Shaping a two-helix minibinder to a Pseudomonas DUF7079 protein

A protein surface that mixes oily side chains with charged ones poses an awkward chemical problem. A binder has to fit closely enough to push water off the nonpolar parts, while leaving the charges either wet or paired. The site considered here, on a DUF7079 domain-containing protein from Pseudomonas, is such a surface: a mostly helical patch where tryptophan, tyrosine, leucine and methionine lie among arginine, lysine and glutamate.

The target sequence: MKRELSPAELYELRATLSWIFVHTGVDFPYIASKVEGYDPEQIKDILYAEVAVICAGNLECVLPPNWTGFDPDALNQDIEQMLLAIQNSWIRRQLHKMHAAWLRYSYREVWDDITAHCEGWR

The starting design, a 64-residue minibinder: SKEKIRVALQYFSKLFQQFLRDARKELKENGELTEEAWRAVKEAGRKEYEKEKKRSVAFFSRNS

Computed backbone of the complex, before any changes:
């Protein structure tokens, strides 16, 4: 059983990973420095099943709404609302599973770039 | 390239088929598998699949 993440840890990890989905270029060494103390599978799940679900559309827009970063409070609230919705609806849970798997595939190079800078995961 | 887009969409189609299998299994295990429930699940899944496919094609076109 892996270490449980506190609400404060989840908040900061979600905010950190959201920078991947901003058009200003991605500081992968910085992101790696913030996540390498955690279990890689937990980070991967947060990235693809939570953050990317909310944020990846920003990269898919010609005129993205977020050039300067996501508001961490709004991001965390949106993720929590999503998690409650899938907890309360098995059909939403299955659709979310399909969506998260697709994002793992579509953005797989992001994970490679993070892991390339994580000494603790090697 | 258009070939990379087609390969990606084939994989997405496989994910959609997996969704259908998992959803049917859940309905069956819950004792809720009826023709009406299954039809509703397929329609909900198809709507989500087409929405994500449309977004993904636009994304891959810009990045190809």
């Amino acid at each position: 059983m892996k270490r449980e993440l506190s609400p404060a840890e989840l908040y900061e990890l979600r905010a950190t990973l959201s920078w991947i989905f901003v058009h200003t270029g991605v500081d992968f060494p910085y992101i790696a420095s913030k996540v390498e103390g955690y279990d890689p599978e937990q980070i991967k799940d947060i990235l693809y099943a939570e953050v990317a679900v909310i944020c990846a559309g920003n990269l898919e827009c010609v005129l993205p709404p977020n050039w300067t970063g996501f508001d961490p409070d709004a991001l965390n609230q949106d993720i929590e609302q999503m998690l409650l919705a899938i907890q309360n609806s098995w059909i939403r849970r299955q659709l979310h599973k399909m969506h998260a798997a697709w994002l793992r595939y579509s953005y797989r190079e992001v994970w490679d770039d993070i892991t390339a800078h994580c000494e603790g995961w090697r | 390239s258009k070939e990379k887009i087609r390969v990606a969409l084939q994989y997405f189609s496989k994910l959609f088929q997996q969704f259908l299998r998992d959803a049917r299994k859940e309905l069956k295990e819950n004792g809720e598998l009826t023709e009406e429930a299954w039809r509703a699940v397929k329609e909900a899944g198809r709507k989500e699949y087409e929405k994500e496919k449309k977004r993904s094609v636009a994304f891959f076109s810009r990045n190809s």

The structures and every effect on binding described here came from computation, not from experiment. The binder met the target with two helices. Each variant added one mutation to the running best, which at first was the starting design, and was compared with it.

Introducing F19P was predicted to lower binding sharply. Phe19, in the binder's first helix, had rested against the target's Ile91, Gln94, Leu95 and Met98, and with proline there, no reliable bound structure emerged. Proline lacks both the broad face of a phenyl ring and the backbone NH that a helix needs, so the mutation probably removed packing and disturbed the helix at once.

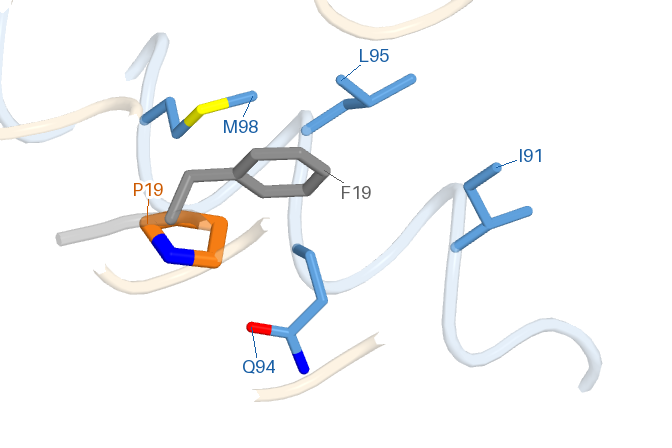
F19P beside the target's Ile91, Gln94, Leu95 and Met98, with the old side chain in gray, the new one in orange and target residues in blue. Dashes in these pictures mark polar contacts in a single prediction; some don't hold up in repeat predictions, and the text doesn't count them.

Bearing the F16Y substitution, the binder was modelled to bind with about the same strength. Both rings at this first-helix position lay against the target's Met98. Tyrosine adds only a hydroxyl group, which apparently brought neither a benefit nor a penalty. Phe16 stayed.

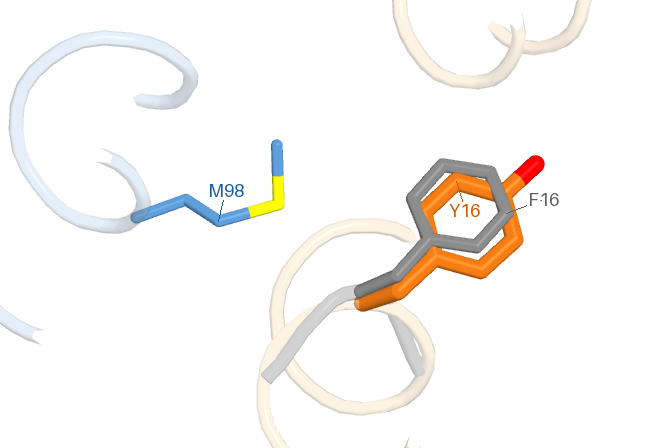
F16Y next to the target's Met98.

A8S probably left the binder holding the target less tightly, according to the prediction. Ala8, early in the first helix, had only grazed the target's Trp102 and Tyr105, yet the serine variant could not be placed on the target with confidence. Such light contact does not explain the loss by itself. A hydroxyl may be unwelcome beside those rings, or serine's weaker preference for helices may have mattered. Alanine was retained.

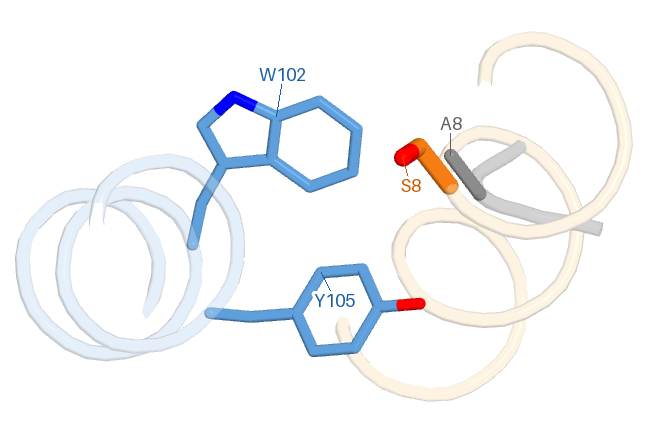
A8S with the target's Trp102 and Tyr105.

The F12M variant looked, in the model, like neither a better nor a worse binder than the running best. Phe12 on the first helix had pressed against the target's Trp102, and methionine did likewise. The mutation was not kept, but it suggested that a nonpolar chain could stand in for an aromatic ring here.

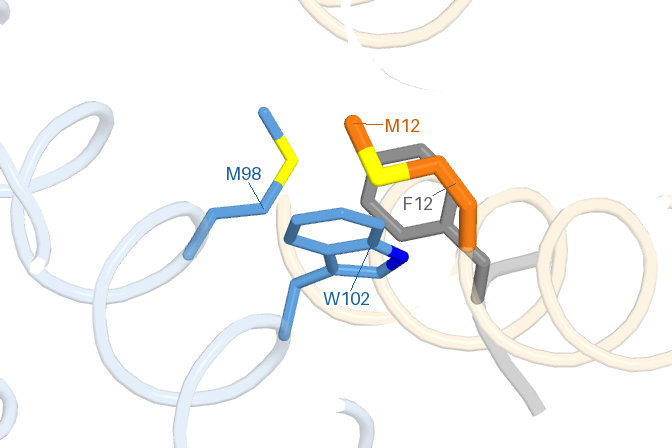
F12M near the target's Met98 and Trp102.

Following F12L, the complex was predicted to be more stable, and this variant became the running best. Leucine met the same target residue, Trp102, as phenylalanine and methionine had, so the contacts alone do not account for the gain. One reading is that leucine, more compact than phenylalanine and less flexible than methionine, settled more easily against the indole ring.

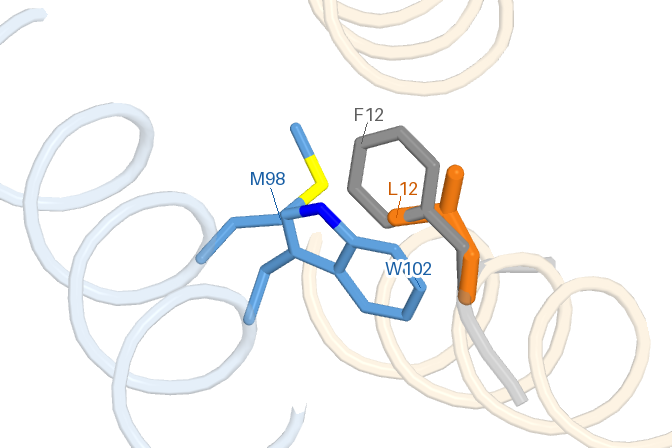
F12L near the target's Met98 and Trp102.

Introducing L15K greatly lowered the computed binding. Leu15, about a turn further along the first helix, had covered the target's Ala101 and Trp102, whereas the lysine variant gave no trustworthy arrangement of the two proteins. Burying a charged amine against a methyl group and an indole, with no acid among those partners, would probably cost more than it returned. Leu15 remained.

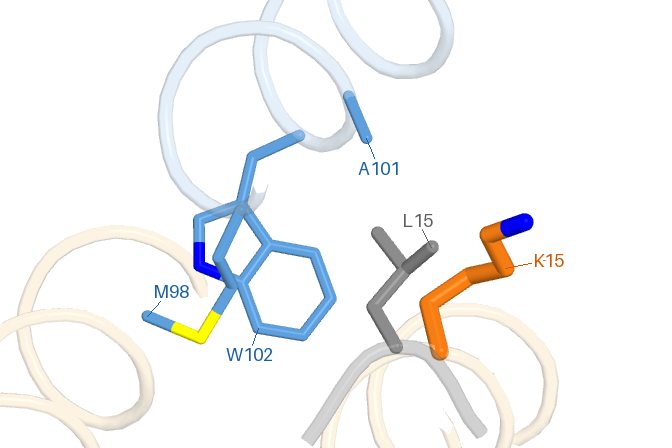
L15K alongside the target's Met98, Ala101 and Trp102.

With the L27R substitution, the binder was expected to bind less strongly. Leu27, toward the end of the first helix, had leaned on the target's Trp90, but arginine found no lasting contact with the target. A hydrogen bond elsewhere, from the binder's Glu52 to the target's His99, also disappeared. The long charged chain may have favored water over the spot that leucine filled, and the mutation was dropped.

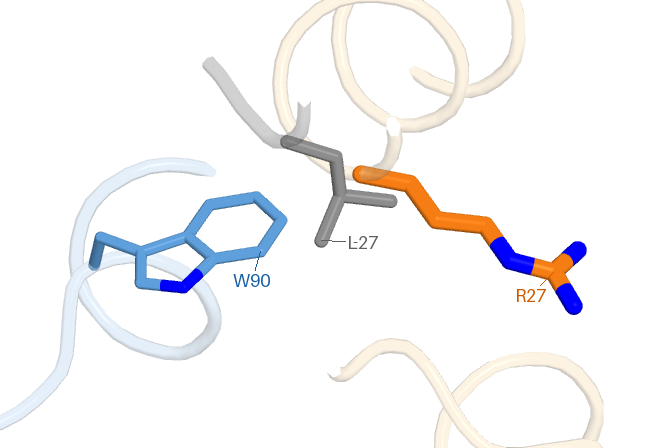
L27R and the target's Trp90.

N30R left the binder with much tighter predicted binding, and it joined F12L in the running best. Asn30, at the end of the first helix, had scarcely reached the target's Trp90, while arginine lay against it. Arginine has a long hydrocarbon stem and a flat, positively charged tip, both of which can interact well with an indole, and these plausibly supplied the gain. The same amino acid had lost touch with Trp90 at position 27, so its value seemed to depend on where it left the helix.

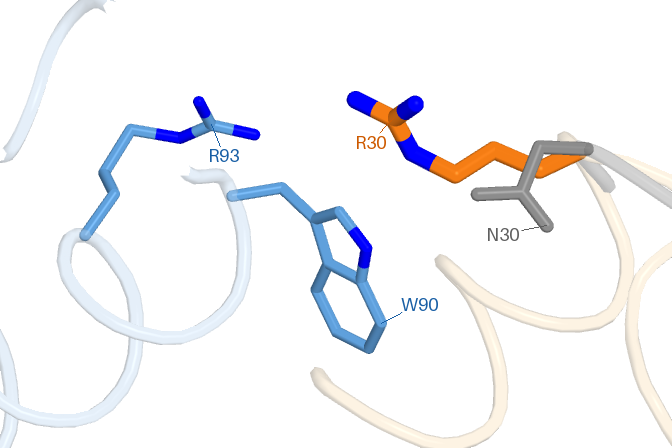
N30R with the target's Trp90 and Arg93.

The E48L variant looked about equal to the running best in predicted binding. Glu48, on the second helix, had touched the target's Met98. Leucine kept that contact and reached Leu95 and His99 as well, and the binder's Ala44 also settled against Leu95. The contacts leave it unclear why this wider coverage brought no advantage. Glu48 was kept.

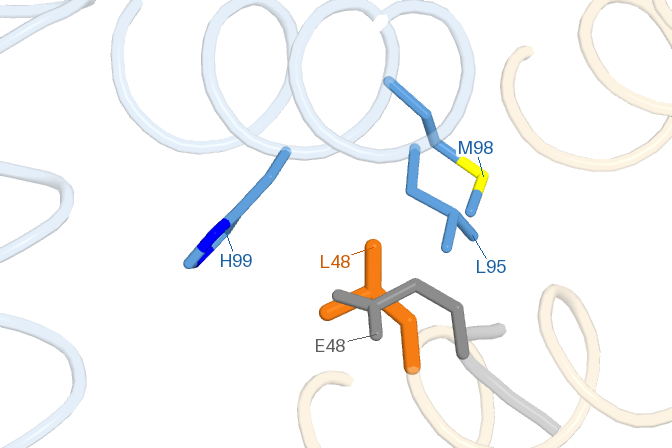
E48L beside the target's Leu95, Met98 and His99.

Following R30M, the modelled complex was less stable. Methionine still lay against the target's Trp90, and the binder's Glu26 even gained a hydrogen bond to the target's Gln94. Since both the short, polar asparagine and the long, neutral methionine fell short of arginine, reach alone was probably not enough. An attraction between the positive charge and the aromatic ring would fit all three results. Arg30 stayed.

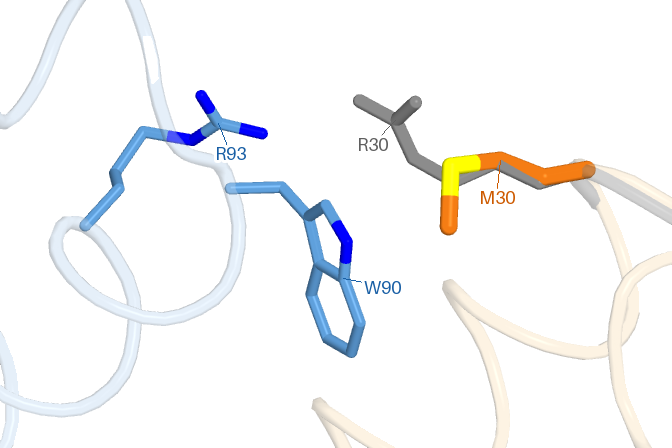
R30M with the target's Trp90 and Arg93.

Introducing A37S was predicted to leave binding essentially intact. Neither alanine nor serine at this second-helix position made persistent contact with the target, and the mutation was not carried forward. The same exchange had been costly at position 8, which suggests that the price of a small hydroxyl depends on its surroundings.

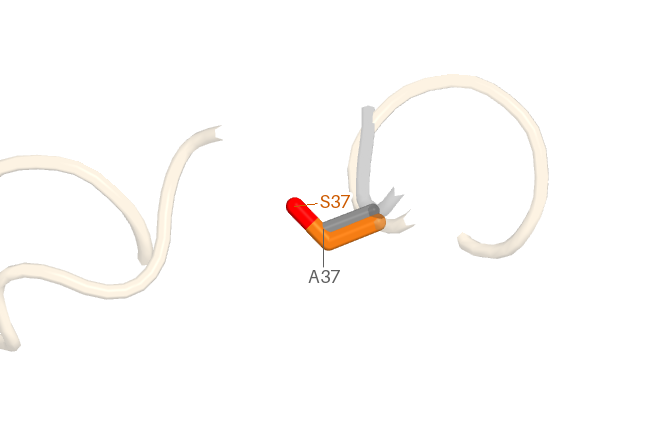
A37S, with no target residue near enough to be drawn.

Carrying F59H, the binder showed little change in computed binding strength. Phe59, late in the second helix, had rested on the target's Tyr107. Histidine preserved that contact, lay against the target's Glu60 and hydrogen bonded to it through both side chain and backbone, and also bonded to the backbone of the target's Ser106. New hydrogen bonds often just replace bonds to water, which may be why these gave no net gain. Phe59 remained.

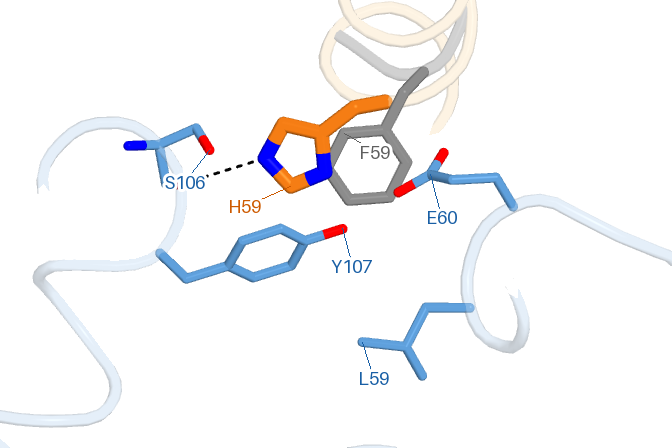
F59H among the target's Leu59, Glu60, Ser106 and Tyr107.

A44V probably left the binder attached about as tightly, going by the model. Ala44 on the second helix had only brushed the target's Leu95, and the larger valine made fuller contact. Any benefit may have been too small to register, or offset by valine's poorer fit to a helical backbone. The running best kept alanine.

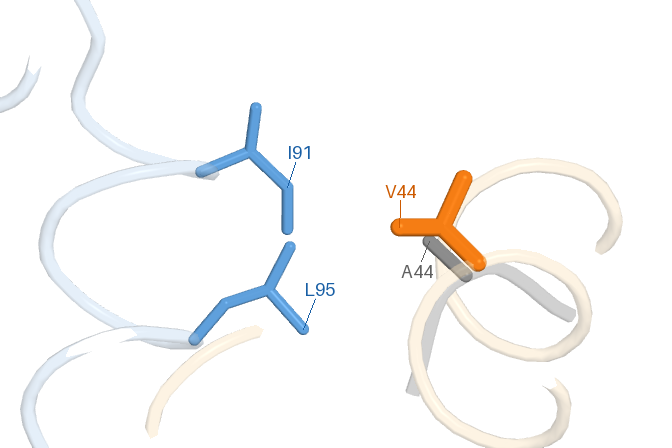
A44V next to the target's Ile91 and Leu95.

The Y11I variant was predicted to be neither a better nor a worse binder than the running best. Isoleucine, like tyrosine at this first-helix position, met the target's Trp102 and Tyr105. Elsewhere, the binder's Ala8 lost its contact with Tyr105, and its Glu26 gained a hydrogen bond to the target's Gln94. Nonpolar bulk appeared sufficient at position 11, although these shifts could also have balanced out. Tyr11 stayed.

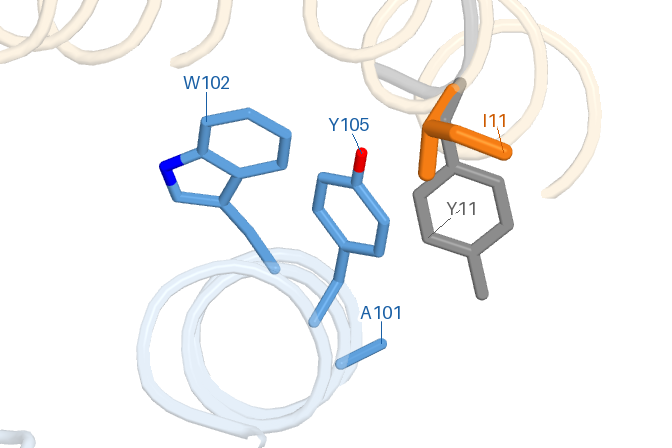
Y11I with the target's Ala101, Trp102 and Tyr105.

Following A23Y, the computed complex was far less stable. Ala23, on the first helix, had set its methyl group against the target's Trp90, and the tyrosine variant had no dependable bound position. When a side chain as short as alanine already touches the target, little room is likely to remain, and a phenol ring probably held the two surfaces apart. Alanine was retained.

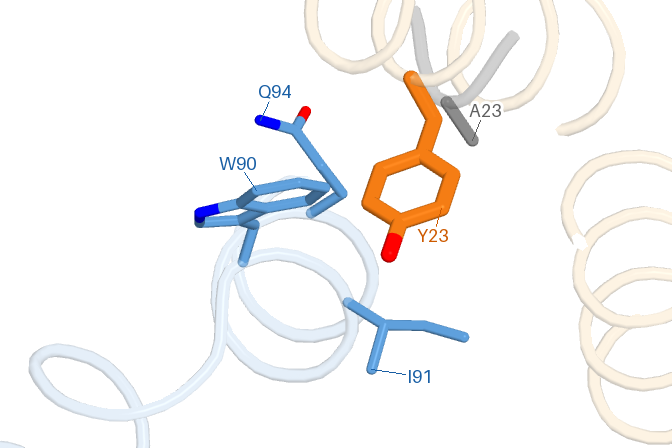
A23Y beside the target's Trp90, Ile91 and Gln94.

Introducing S56Y left predicted binding about where it was. Ser56 on the second helix had touched the target's Trp102, and tyrosine kept that contact while extending to Ser106. Unlike position 23, this position seemed to have room for a large ring, but filling it earned nothing evident, and serine stayed.

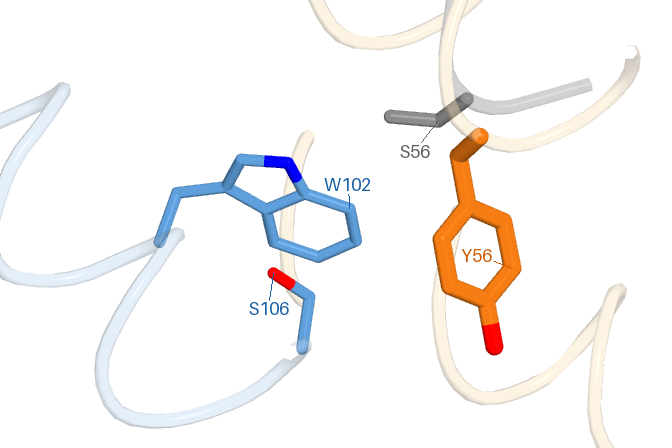
S56Y near the target's Trp102 and Ser106.

Bearing the V41F substitution, the binder was expected to bind much less strongly. Val41 had fitted against the target's Trp90 and Ile91 from the second helix, and with phenylalanine no convincing complex was found. Both side chains are nonpolar, so size and shape are the likely cause. As with A23Y, a large ring seemed not to fit where a small side chain had met Trp90. Val41 was kept.

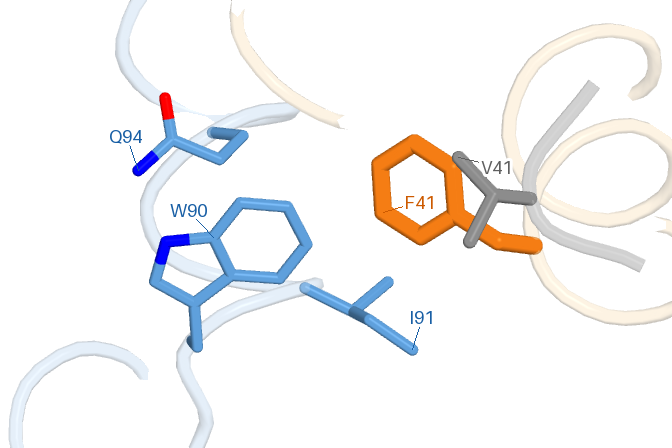
V41F alongside the target's Trp90, Ile91 and Gln94.

E52L, by the prediction, left the binder holding the target more tightly, and it was carried forward with F12L and N30R. Glu52 on the second helix had hydrogen bonded to the target's His99 and touched Trp102. Leucine gave up the hydrogen bond and lay against both rings. A carboxylate is costly to pull out of water, and its bond to histidine may not have repaid that cost, whereas leucine could cover the rings without such a penalty.

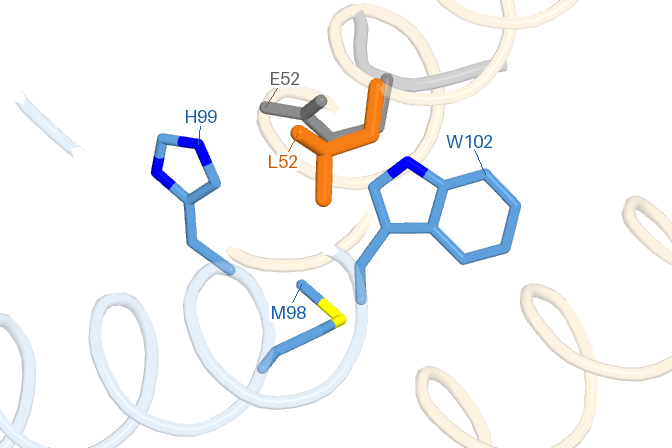
E52L with the target's Met98, His99 and Trp102.

The L52F variant looked level with the running best in modelled binding. Phenylalanine maintained the contacts with the target's His99 and Trp102 and added Met98, while the binder's Glu48 lost its own contact with Met98. The ring may simply have taken over surface that a neighbor had covered, and nonpolar character seemed to matter more here than exact shape. Leu52 remained.

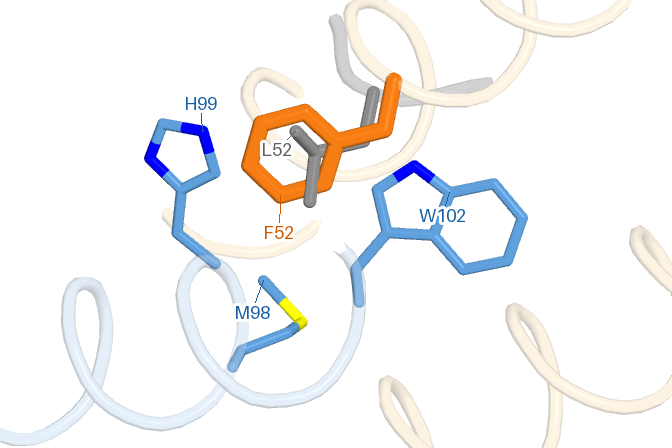
L52F with the target's Met98, His99 and Trp102.

The best design overall combined F12L, N30R and E52L. Its predicted binding was far better than that of the starting design, and its interface was modelled with confidence.

Its sequence: SKEKIRVALQYLSKLFQQFLRDARKELKERGELTEEAWRAVKEAGRKEYEKLKKRSVAFFSRNS

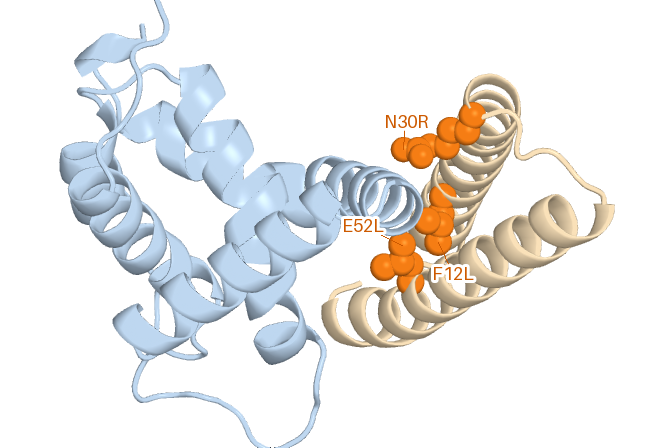
The whole final complex, with the target in pale blue, the binder in pale orange and the side chains changed by F12L, N30R and E52L as orange spheres.

The predictions favored a binder that covers the nonpolar stretch running from the target's Trp90 to its Trp102. Around Trp102, that meant leucine at binder positions 12 and 15, leucine or phenylalanine at 52, alanine at 8, and a bulky side chain such as tyrosine or isoleucine at 11. In the middle, the binder's Phe19 spanned the target's Ile91, Gln94, Leu95 and Met98, with either phenylalanine or tyrosine serving at 16. Around Trp90, the favored arrangement was small side chains at binder positions 23 and 41, leucine at 27 and arginine at 30, even though that arginine sat near the like charge of the target's Arg93. Salt bridges bordered this core, from the binder's Asp22, Glu26 and Arg55 to the target's Lys97, Arg93 and Glu60 respectively, although no variant tested their worth.

The predictions argued against proline at binder position 19, positively charged replacements for the leucines at 15 and 27, serine at 8, large rings at 23 and 41, and giving up the arginine at 30. Extra contacts from positions 44, 48, 56 and 59 were tolerated without clear benefit. What the modelled interface favored most was nonpolar side chains sized to the space around each tryptophan, together with an arginine placed where it could lie against the target's Trp90.